Engineer: This site mixes exposed nonpolar and aromatic side chains with charged groups and open backbone, so a binder has to cover greasy surface without stranding polar atoms. The target is the SUKH-3 immunity protein of a Nocardia toxin-antitoxin system.

Target sequence: MERDQQDPRWLAWVERMDEELAKFLSETVSDMPENPWTAEGLRRAEQAALERFPESGYEDRPENRELVDQFARFLGEVFRRNFEGEWYNVPEYDDENRSRGFGPVIQEGYNPMYLDVIPLLGTAIVRRTGEEWTTIFGYSQQDYAKWVEHGRPPLEEWVNRDIDD

Starting minibinder, 69 residues: DDIFILEFILDKGGKIFPAYIEVDKDEGEATAYVKAPDGNEIFSMTDDTDDDDPESIYKLIKRILKALR

A model of the two together, with the target as the first chain:
């Protein structure tokens, strides 16, 4: 896992974050709210993904790799900015036709689950509800707020706390 | 449609477990499907949920993390 964070391909991907996000906001998606790093921004981005990927499988096409990459960056960046997250590399499981040798996820201090941005895009495309990402954002927002209120305890302590029914 | 799906990865002891939770808001239940590192499903687990309480999902995750070796 630590070697994965030093992978040159991963580091190069992270270095382009600001540039690719700027292109996403200025060229790829129209009618983005003034502050895009919000639930409203996520809703607009998910709607745009449904427009760009009209059915399951489009996100797997080689010609759509850059577009998929931009949606994944935006999705993760909203969570990173809102919930004290960081980009983390978990190399993709075997799809040799699409594998880049690295897999972007968001790691959050309160959250035992890594946010898996590529499959979340695929799920949004298949389900076509327009509300997949904002629903997750709502849960994360409540969890993050509680974690902050409790003084940002270490993850193991937070996960093992007694949870009332 | 009163179902939504969370896609995520669990890290236990350096092992990576792809997983997803299917939340059924009408029934007040969530089911997690957990895969081995090779992608094969290894188990599923269901628990009650509350739309207004994200900690109900955390109860399920806590049980999963205890079940993983």
């Amino acid at each position: 896992m630590e070697r994965d964070q030093q992978d040159p391909r991963w580091l190069a991907w992270v270095e382009r974050m600001d540039e690719e996000l700027a292109k996403f906001l200025s060229e790829t998606v129209s009618d983005m709210p003034e502050n895009p790093w919000t639930a409203e921004g996520l809703r607009r981005a998910e709607q745009a993904a449904l427009e760009r990927f009209p059915e399951s499988g489009y996100e797997d096409r080689p010609e759509n790799r850059e577009l998929v990459d931009q949606f994944a960056r935006f999705l993760g960046e909203v969570f990173r900015r809102n919930f004290e997250g960081e980009w983390y590399n978990v190399p993709e499981y075997d799809d040799e036709n699409r594998s880049r040798g690295f897999g972007p996820v968001i790691q959050e201090g309160y959250n035992p689950m890594y946010l898996d941005v590529i499959p979340l895009l695929g799920t949004a495309i298949v389900r076509r509800t327009g509300e997949e990402w904002t629903t997750i954002f709502g849960y994360s927002q409540q969890d993050y707020a509680k974690w902050v209120e409790h003084g940002r305890p270490p993850l193991e302590e937070w996960v093992n706390r007694d949870i009332d029914d | 449609d009163d179902i939504f799906i969370l896609e995520f990865i669990l890290d236990k002891g350096g092992k990576i477990f792809p997983a997803y939770i299917e939340v059924d808001k009408d029934e007040g239940e969530a089911t997690a499907y957990v895969k081995a590192p090779d992608g094969n499903e290894i188990f599923s687990m269901t628990d009650d949920t509350d739309d207004d309480d994200p900690e109900s999902i955390y109860k399920l995750i806590k049980r999963i993390l205890k079940a993983l070796r």

How do they meet?

Analyst: Every structure and effect on binding here comes from a prediction model, so each is presumably a fair guess, but none is a measurement. The binder's first strand runs past target Met113, Tyr114 and Arg127, while its helix lies against target Pro112, Tyr139 and Lys146. Swaps are always in the binder, and each variant is compared with the parent sequence, the best design so far.

Engineer: What does F8R/Y58R do?

Analyst: Binder Phe8 rests on target Met113, and binder Tyr58 on target Pro112 and Asp143. The variant ranks far lower. It has no reliable pose, so I can only suspect the cost of trading aromatic surface for charge.

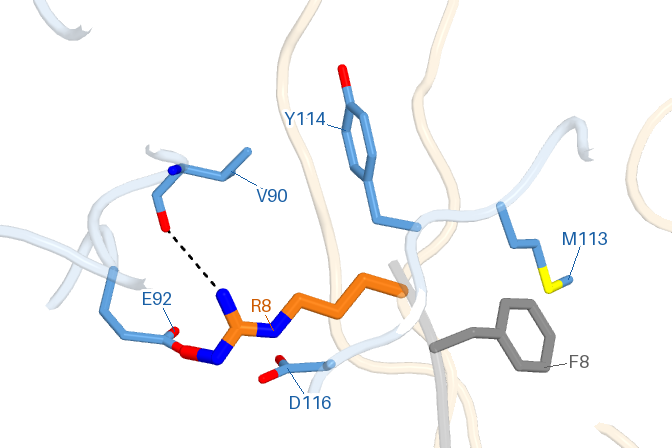
F8R near target Met113, Tyr114 and Asp116, with the old side chain gray, the new one orange and target residues blue. The close-ups each come from a single predicted structure, whose polar contacts are dashed; some don't hold up in repeat predictions, and the text doesn't count them.

Engineer: And F4P/F8R/E55K?

Analyst: Besides Phe8, this changes binder Phe4, against target Thr135 and Tyr139, and binder Glu55, salt-bridged to target Lys146 and Arg161. By the model, it is far less likely to bind, and its placement is uncertain. Proline could disrupt the strand, but the swaps cannot be separated.

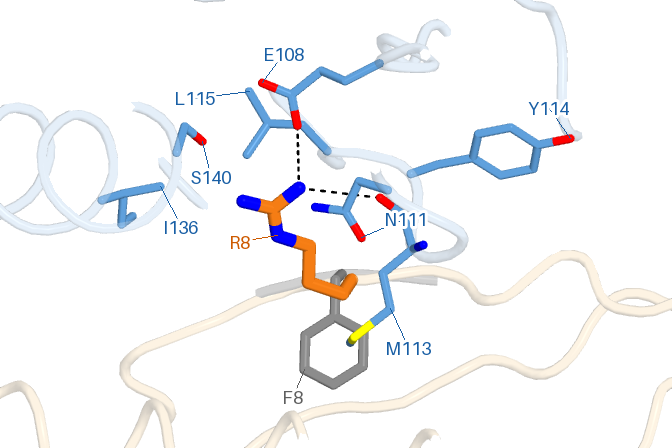
F8R with target Glu108, Met113 and Leu115.

Engineer: What about K25R/E55K/Y58R? Binder Lys25 is in a loop with no steady partner, while the two helix residues meet target Lys146 and Asp143, among others.

Analyst: It ranks about level, and the parent sequence stays. Binder Arg25 grazes target Thr135, and binder Lys55 and Arg58 both reach target Ile163. The salt bridges of binder Glu55 vanish, so they seem dispensable in this combination.

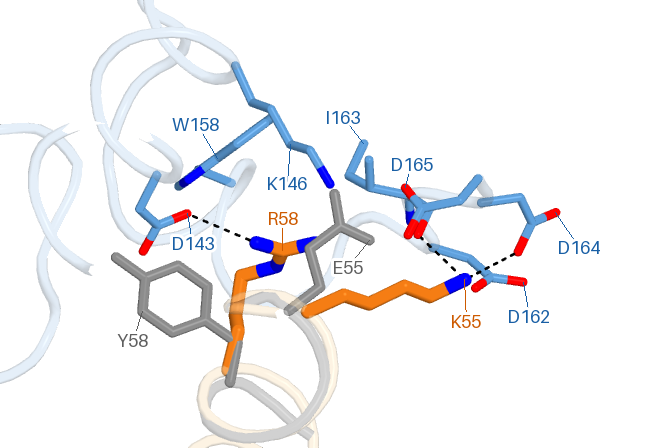
Y58R and E55K near target Lys146, Ile163 and Asp164.

Engineer: How does D1S/F8R fare?

Analyst: Binder Asp1 pairs with target Arg127, and binder Phe8 covers target Met113. This ranks far lower, with no dependable pose. Suspicion gathers on F8R, though it has not appeared alone.

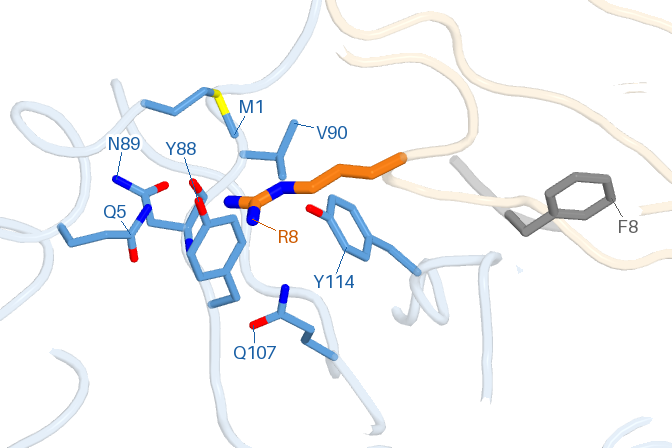
F8R laid onto the earlier design's pose, near target Tyr88, Val90 and Tyr114.

Engineer: And L6M/D53Q/E55K?

Analyst: Binder Leu6 contacts target Ile136, binder Asp53 has no steady partner, and binder Glu55 holds its salt bridges. The model finds binding far less likely and settles on no pose. E55K was tolerated in other company, which hints at the other swaps or the combination.

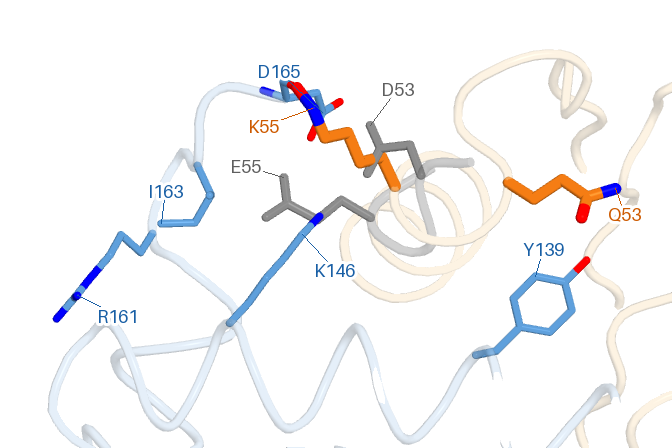
E55K and D53Q near target Tyr139, Lys146 and Arg161.

Engineer: What happens with F8R/P54A?

Analyst: Along with the ring on target Met113, it replaces binder Pro54, which sits early in the helix against target Tyr139 and Gln142. It ranks far lower. With no trustworthy pose, and F8R present again, it says little about alanine.

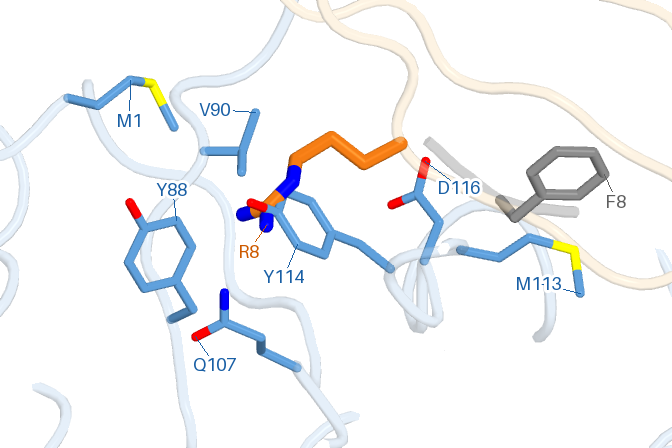
F8R laid onto the earlier design's pose, beside target Val90, Met113 and Tyr114.

Engineer: And F17Y/P18R, in the second strand?

Analyst: Binder Phe17 has no steady contact, and binder Pro18 touches target Tyr93. The ranking is essentially unchanged, so neither swap is kept. Binder Tyr17 stays unengaged, while binder Arg18 forms a salt bridge with target Asp116. The pose shifts and binder Asp1 loses its bridge to target Arg127, so gains and losses may cancel.

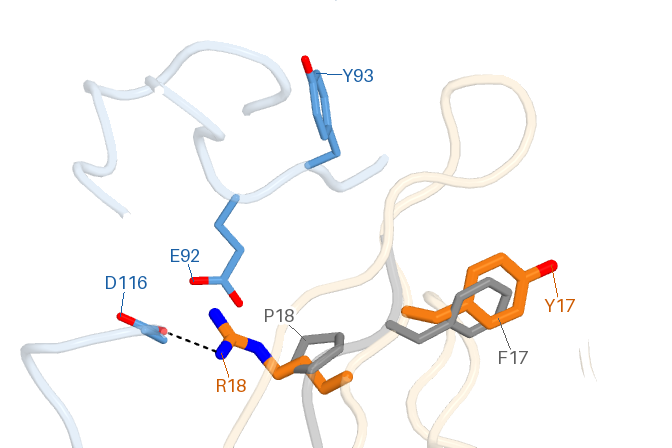
P18R and F17Y near target Glu92, Tyr93 and Asp116.

Engineer: What about D11I/D53E/P54A?

Analyst: Binder Asp11, in the first strand, hydrogen-bonds to target Tyr114. In the binder's helix, Asp53 is unengaged and Pro54 meets target Tyr139 and Gln142. This variant is far more likely to bind, by the model, and becomes the parent sequence.

Binder Ile11 lies against target Met1, Val90 and Tyr114, a patch that plausibly prefers hydrocarbon to a carboxylate. The longer binder Glu53 reaches target Tyr139 with a hydrogen bond, and binder Ala54 keeps proline's partners. Any of the three may contribute.

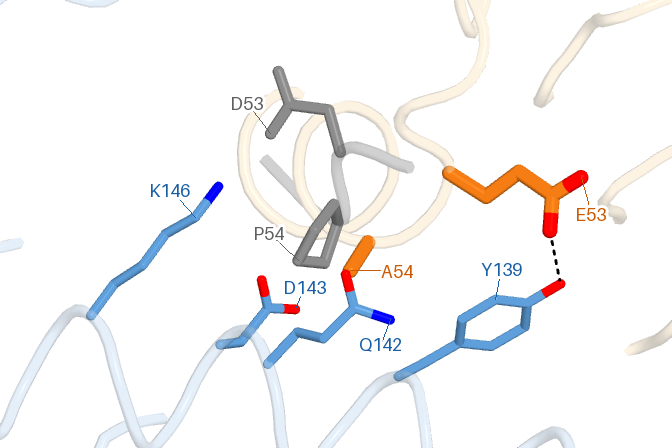
P54A and D53E beside target Tyr139 and Gln142.

Engineer: From there, what does K25F/R63L do?

Analyst: Binder Lys25 now hydrogen-bonds to target Tyr139, while binder Arg63, in the helix, has no steady partner. The variant ranks far lower and lacks a credible pose. Phenylalanine's side chain cannot make that bond, which may be part of the cost.

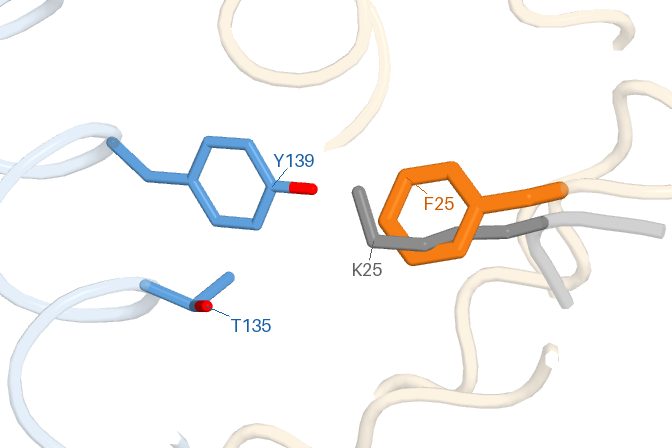
K25F near target Thr135 and Tyr139.

Engineer: And L10F/V23W?

Analyst: On the strands, binder Leu10 touches target Met113 and binder Val23 touches target Tyr139. Predicted binding is far less likely, with no clear placement. Both swaps add bulk at existing contacts, so crowding is plausible.

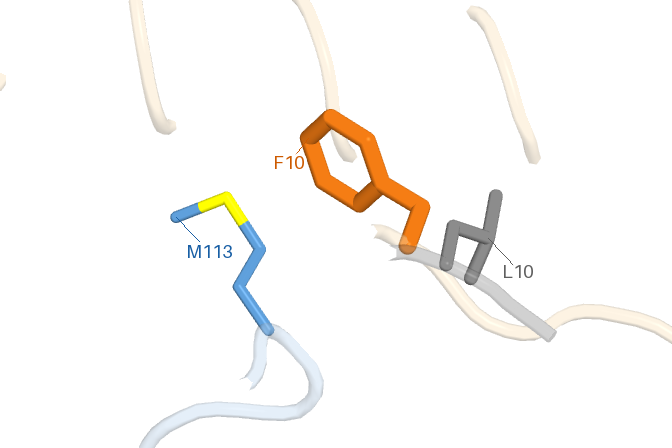
L10F beside target Met113.

Engineer: How about F4E/I16M?

Analyst: Binder Phe4 lies against target Glu132 and Thr135, and binder Ile16 against target Val90, Glu92 and Tyr93. It ranks far lower, leaving no reliable pose to inspect. A new carboxylate might be repelled by target Glu132, though methionine could also fit poorly.

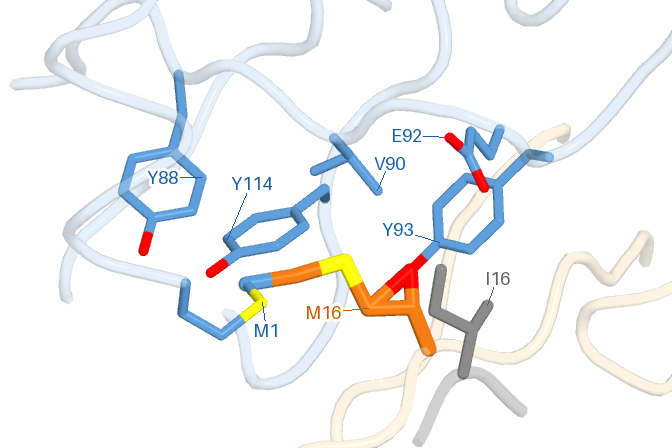
I16M near target Val90, Glu92 and Tyr93.

Engineer: What of A54Y/K66W, both in the helix?

Analyst: Binder Ala54 sits against target Tyr139 and Gln142, and binder Lys66 only brushes target Ile163. The variant ranks far lower. Binder Tyr54 keeps the same partners and binder Trp66 skims target Asn160, but hydrogen bonds from binder Lys25 to target Tyr139 and from binder Tyr58 to the target Tyr110 backbone disappear. The added bulk may unseat the helix.

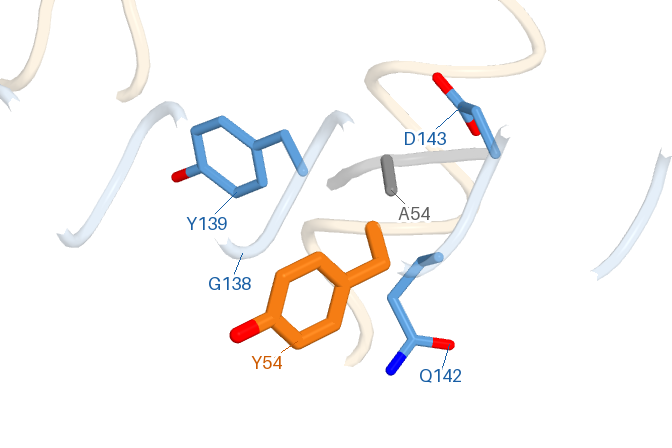
A54Y beside target Gly138, Tyr139 and Gln142.

Engineer: And L6Y/I64T?

Analyst: Binder Leu6 contacts target Ile136 and Tyr139, and binder Ile64 contacts target Met113 from the helix. By the model, binding is far less likely. The pose shifts, binder Tyr6 lands on target Leu120, binder Thr64 has no steady contact, and backbone hydrogen bonds to target Arg127 are lost. Tyrosine may be too large for leucine's place, while threonine offers less nonpolar surface.

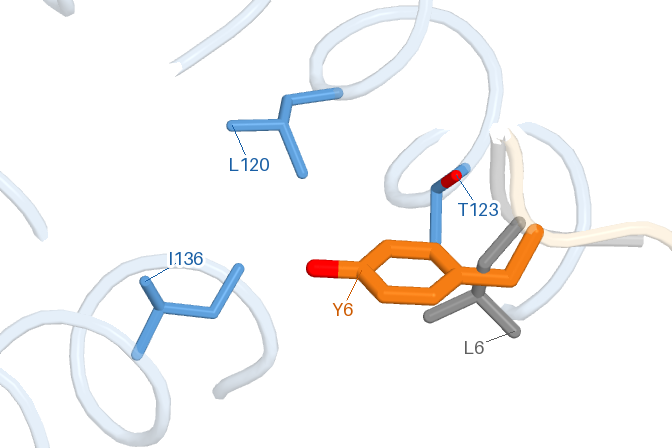
L6Y with the old binder laid onto the new pose, near target Leu120, Thr123 and Ile136.

Engineer: What does E7H/Y58R do?

Analyst: Binder Glu7 pairs backbone to backbone with target Asp116 and touches target Pro119. Binder Tyr58 bonds to the target Tyr110 backbone and contacts target Asp143, Trp158 and Val159. The variant ranks higher and becomes the parent sequence.

Binder His7 keeps glutamate's contacts, adds target Leu120 and hydrogen-bonds to target Thr123. Removing a negative charge near target Asp116 may also help. Binder Arg58 lies along target Trp158 and Ile163, though close to the like charge of target Lys146. Histidine looks the likelier contributor, but neither swap is isolated.

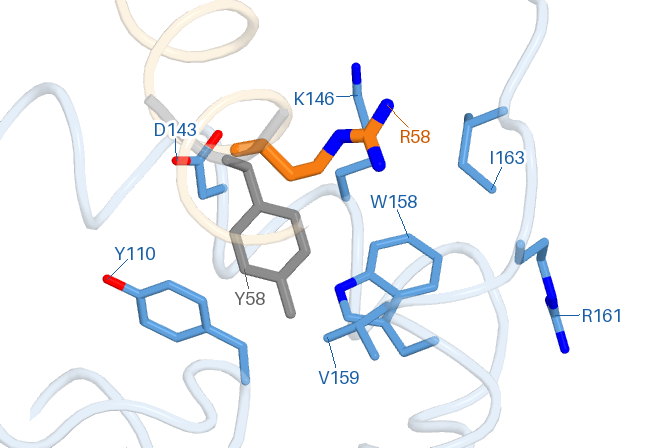
Y58R among target Tyr110, Lys146, Trp158 and Ile163.

Engineer: How does D1S/F8R fare on this parent sequence?

Analyst: Binder Asp1 bridges to target Arg127, and binder Phe8 now covers target Met113, Tyr114 and Leu115. It ranks lower. Binder Ser1 hardly reaches target Arg127. Binder Arg8 gains a salt bridge to target Glu108 and a hydrogen bond to the target Met113 backbone, but these perhaps fail to repay the lost ring and terminal bridge.

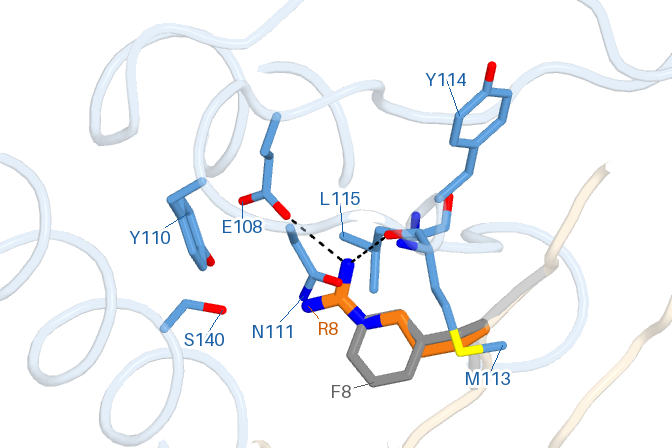
F8R near target Glu108, Met113 and Leu115.

Engineer: And D1S/F8R/D52N?

Analyst: The extra swap changes binder Asp52, a loop residue grazing target Gln142. This is less likely to bind than the parent sequence, by the model. Binder Asn52 makes the same faint contact, binder Arg8 again finds target Glu108, and binder Ser1 has no steady partner. Neutralizing position 52 apparently offers no rescue.

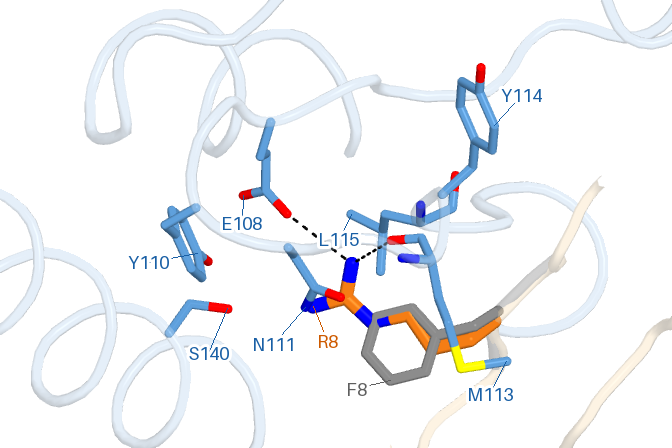
F8R with target Glu108, Met113 and Tyr114.

Engineer: What about I3V/A54P?

Analyst: The backbone of binder Ile3 hydrogen-bonds to target Arg127, and binder Ala54 meets target Tyr139 and Gln142. The variant ranks far lower. Binder Val3 keeps its bond, but binder Pro54 scarcely reaches target Tyr139, which loses its hydrogen bonds to binder Lys25 and Glu53. That suggests alanine seats this end of the helix better, though valine may share the blame.

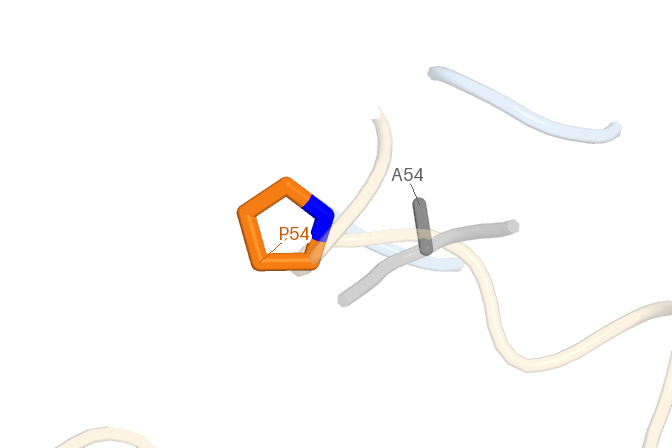
A54P with the old binder laid onto the new pose, and no target residue close enough to be drawn.

Engineer: And D1S/F4P/F8R?

Analyst: Binder Phe4 now contacts target Glu131, Glu132 and Thr135, while binder Asp1 and Phe8 hold target Arg127 and the Met113 patch. Modelled binding is far less likely. Binder Pro4 keeps only target Thr135, binder Ser1 brushes target Arg127, and binder Arg8 bridges to target Glu108. The drop exceeds that of D1S/F8R alone, probably because proline removes both a broad ring and a strand's backbone NH.

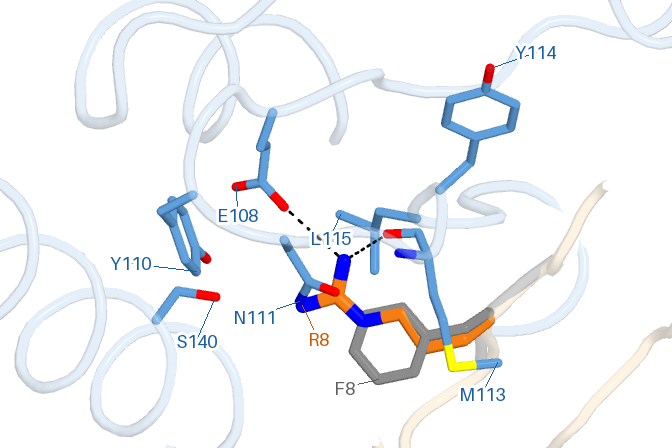
F8R beside target Glu108, Tyr114 and Leu115.

Engineer: Which design comes out best overall?

Analyst: The one carrying E7H/D11I/D53E/P54A/Y58R. It ranks far higher than the start, and its interface is predicted with confidence.

Final sequence: DDIFILHFILIKGGKIFPAYIEVDKDEGEATAYVKAPDGNEIFSMTDDTDDDEAESIRKLIKRILKALR

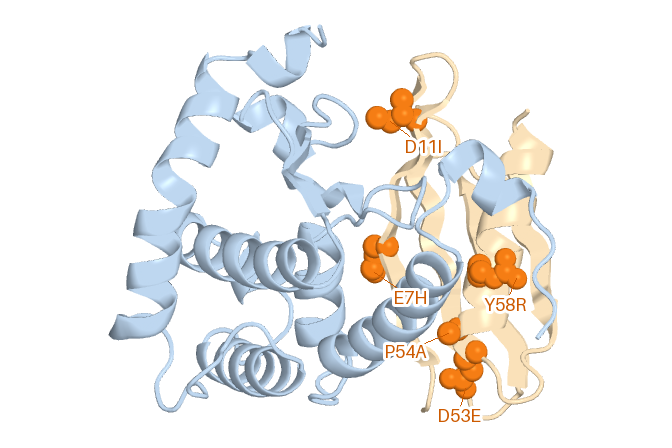
The whole final complex, with the target pale blue, the binder pale orange and side chains that differ from the start as orange spheres.

Engineer: So what does this target want from a binder?

Analyst: The swaps came in groups, so single-position preferences are inferences. The predictions favor a strand whose backbone pairs with target Asp116 and Tyr114 through binder positions 7 and 9. Along it they favor aromatic Phe4 and Phe8, moderately sized aliphatic Leu6 and Leu10, nonpolar Ile11, and a hydrogen-bonding histidine rather than an acid at position 7.

Around target Tyr139, they favor small side chains at binder Val23 and Ala54, with binder Lys25 and Glu53 supplying hydrogen bonds. Binder Ile61, Ile64 and Leu65 add nonpolar cover around target Pro112 and Met113.

They disfavor charge at binder positions 4 and 8, proline at 4 or 54, and large rings at 6, 10, 23, 25 or 54. A new salt bridge does not by itself predict better binding when it comes at the expense of the nonpolar contacts.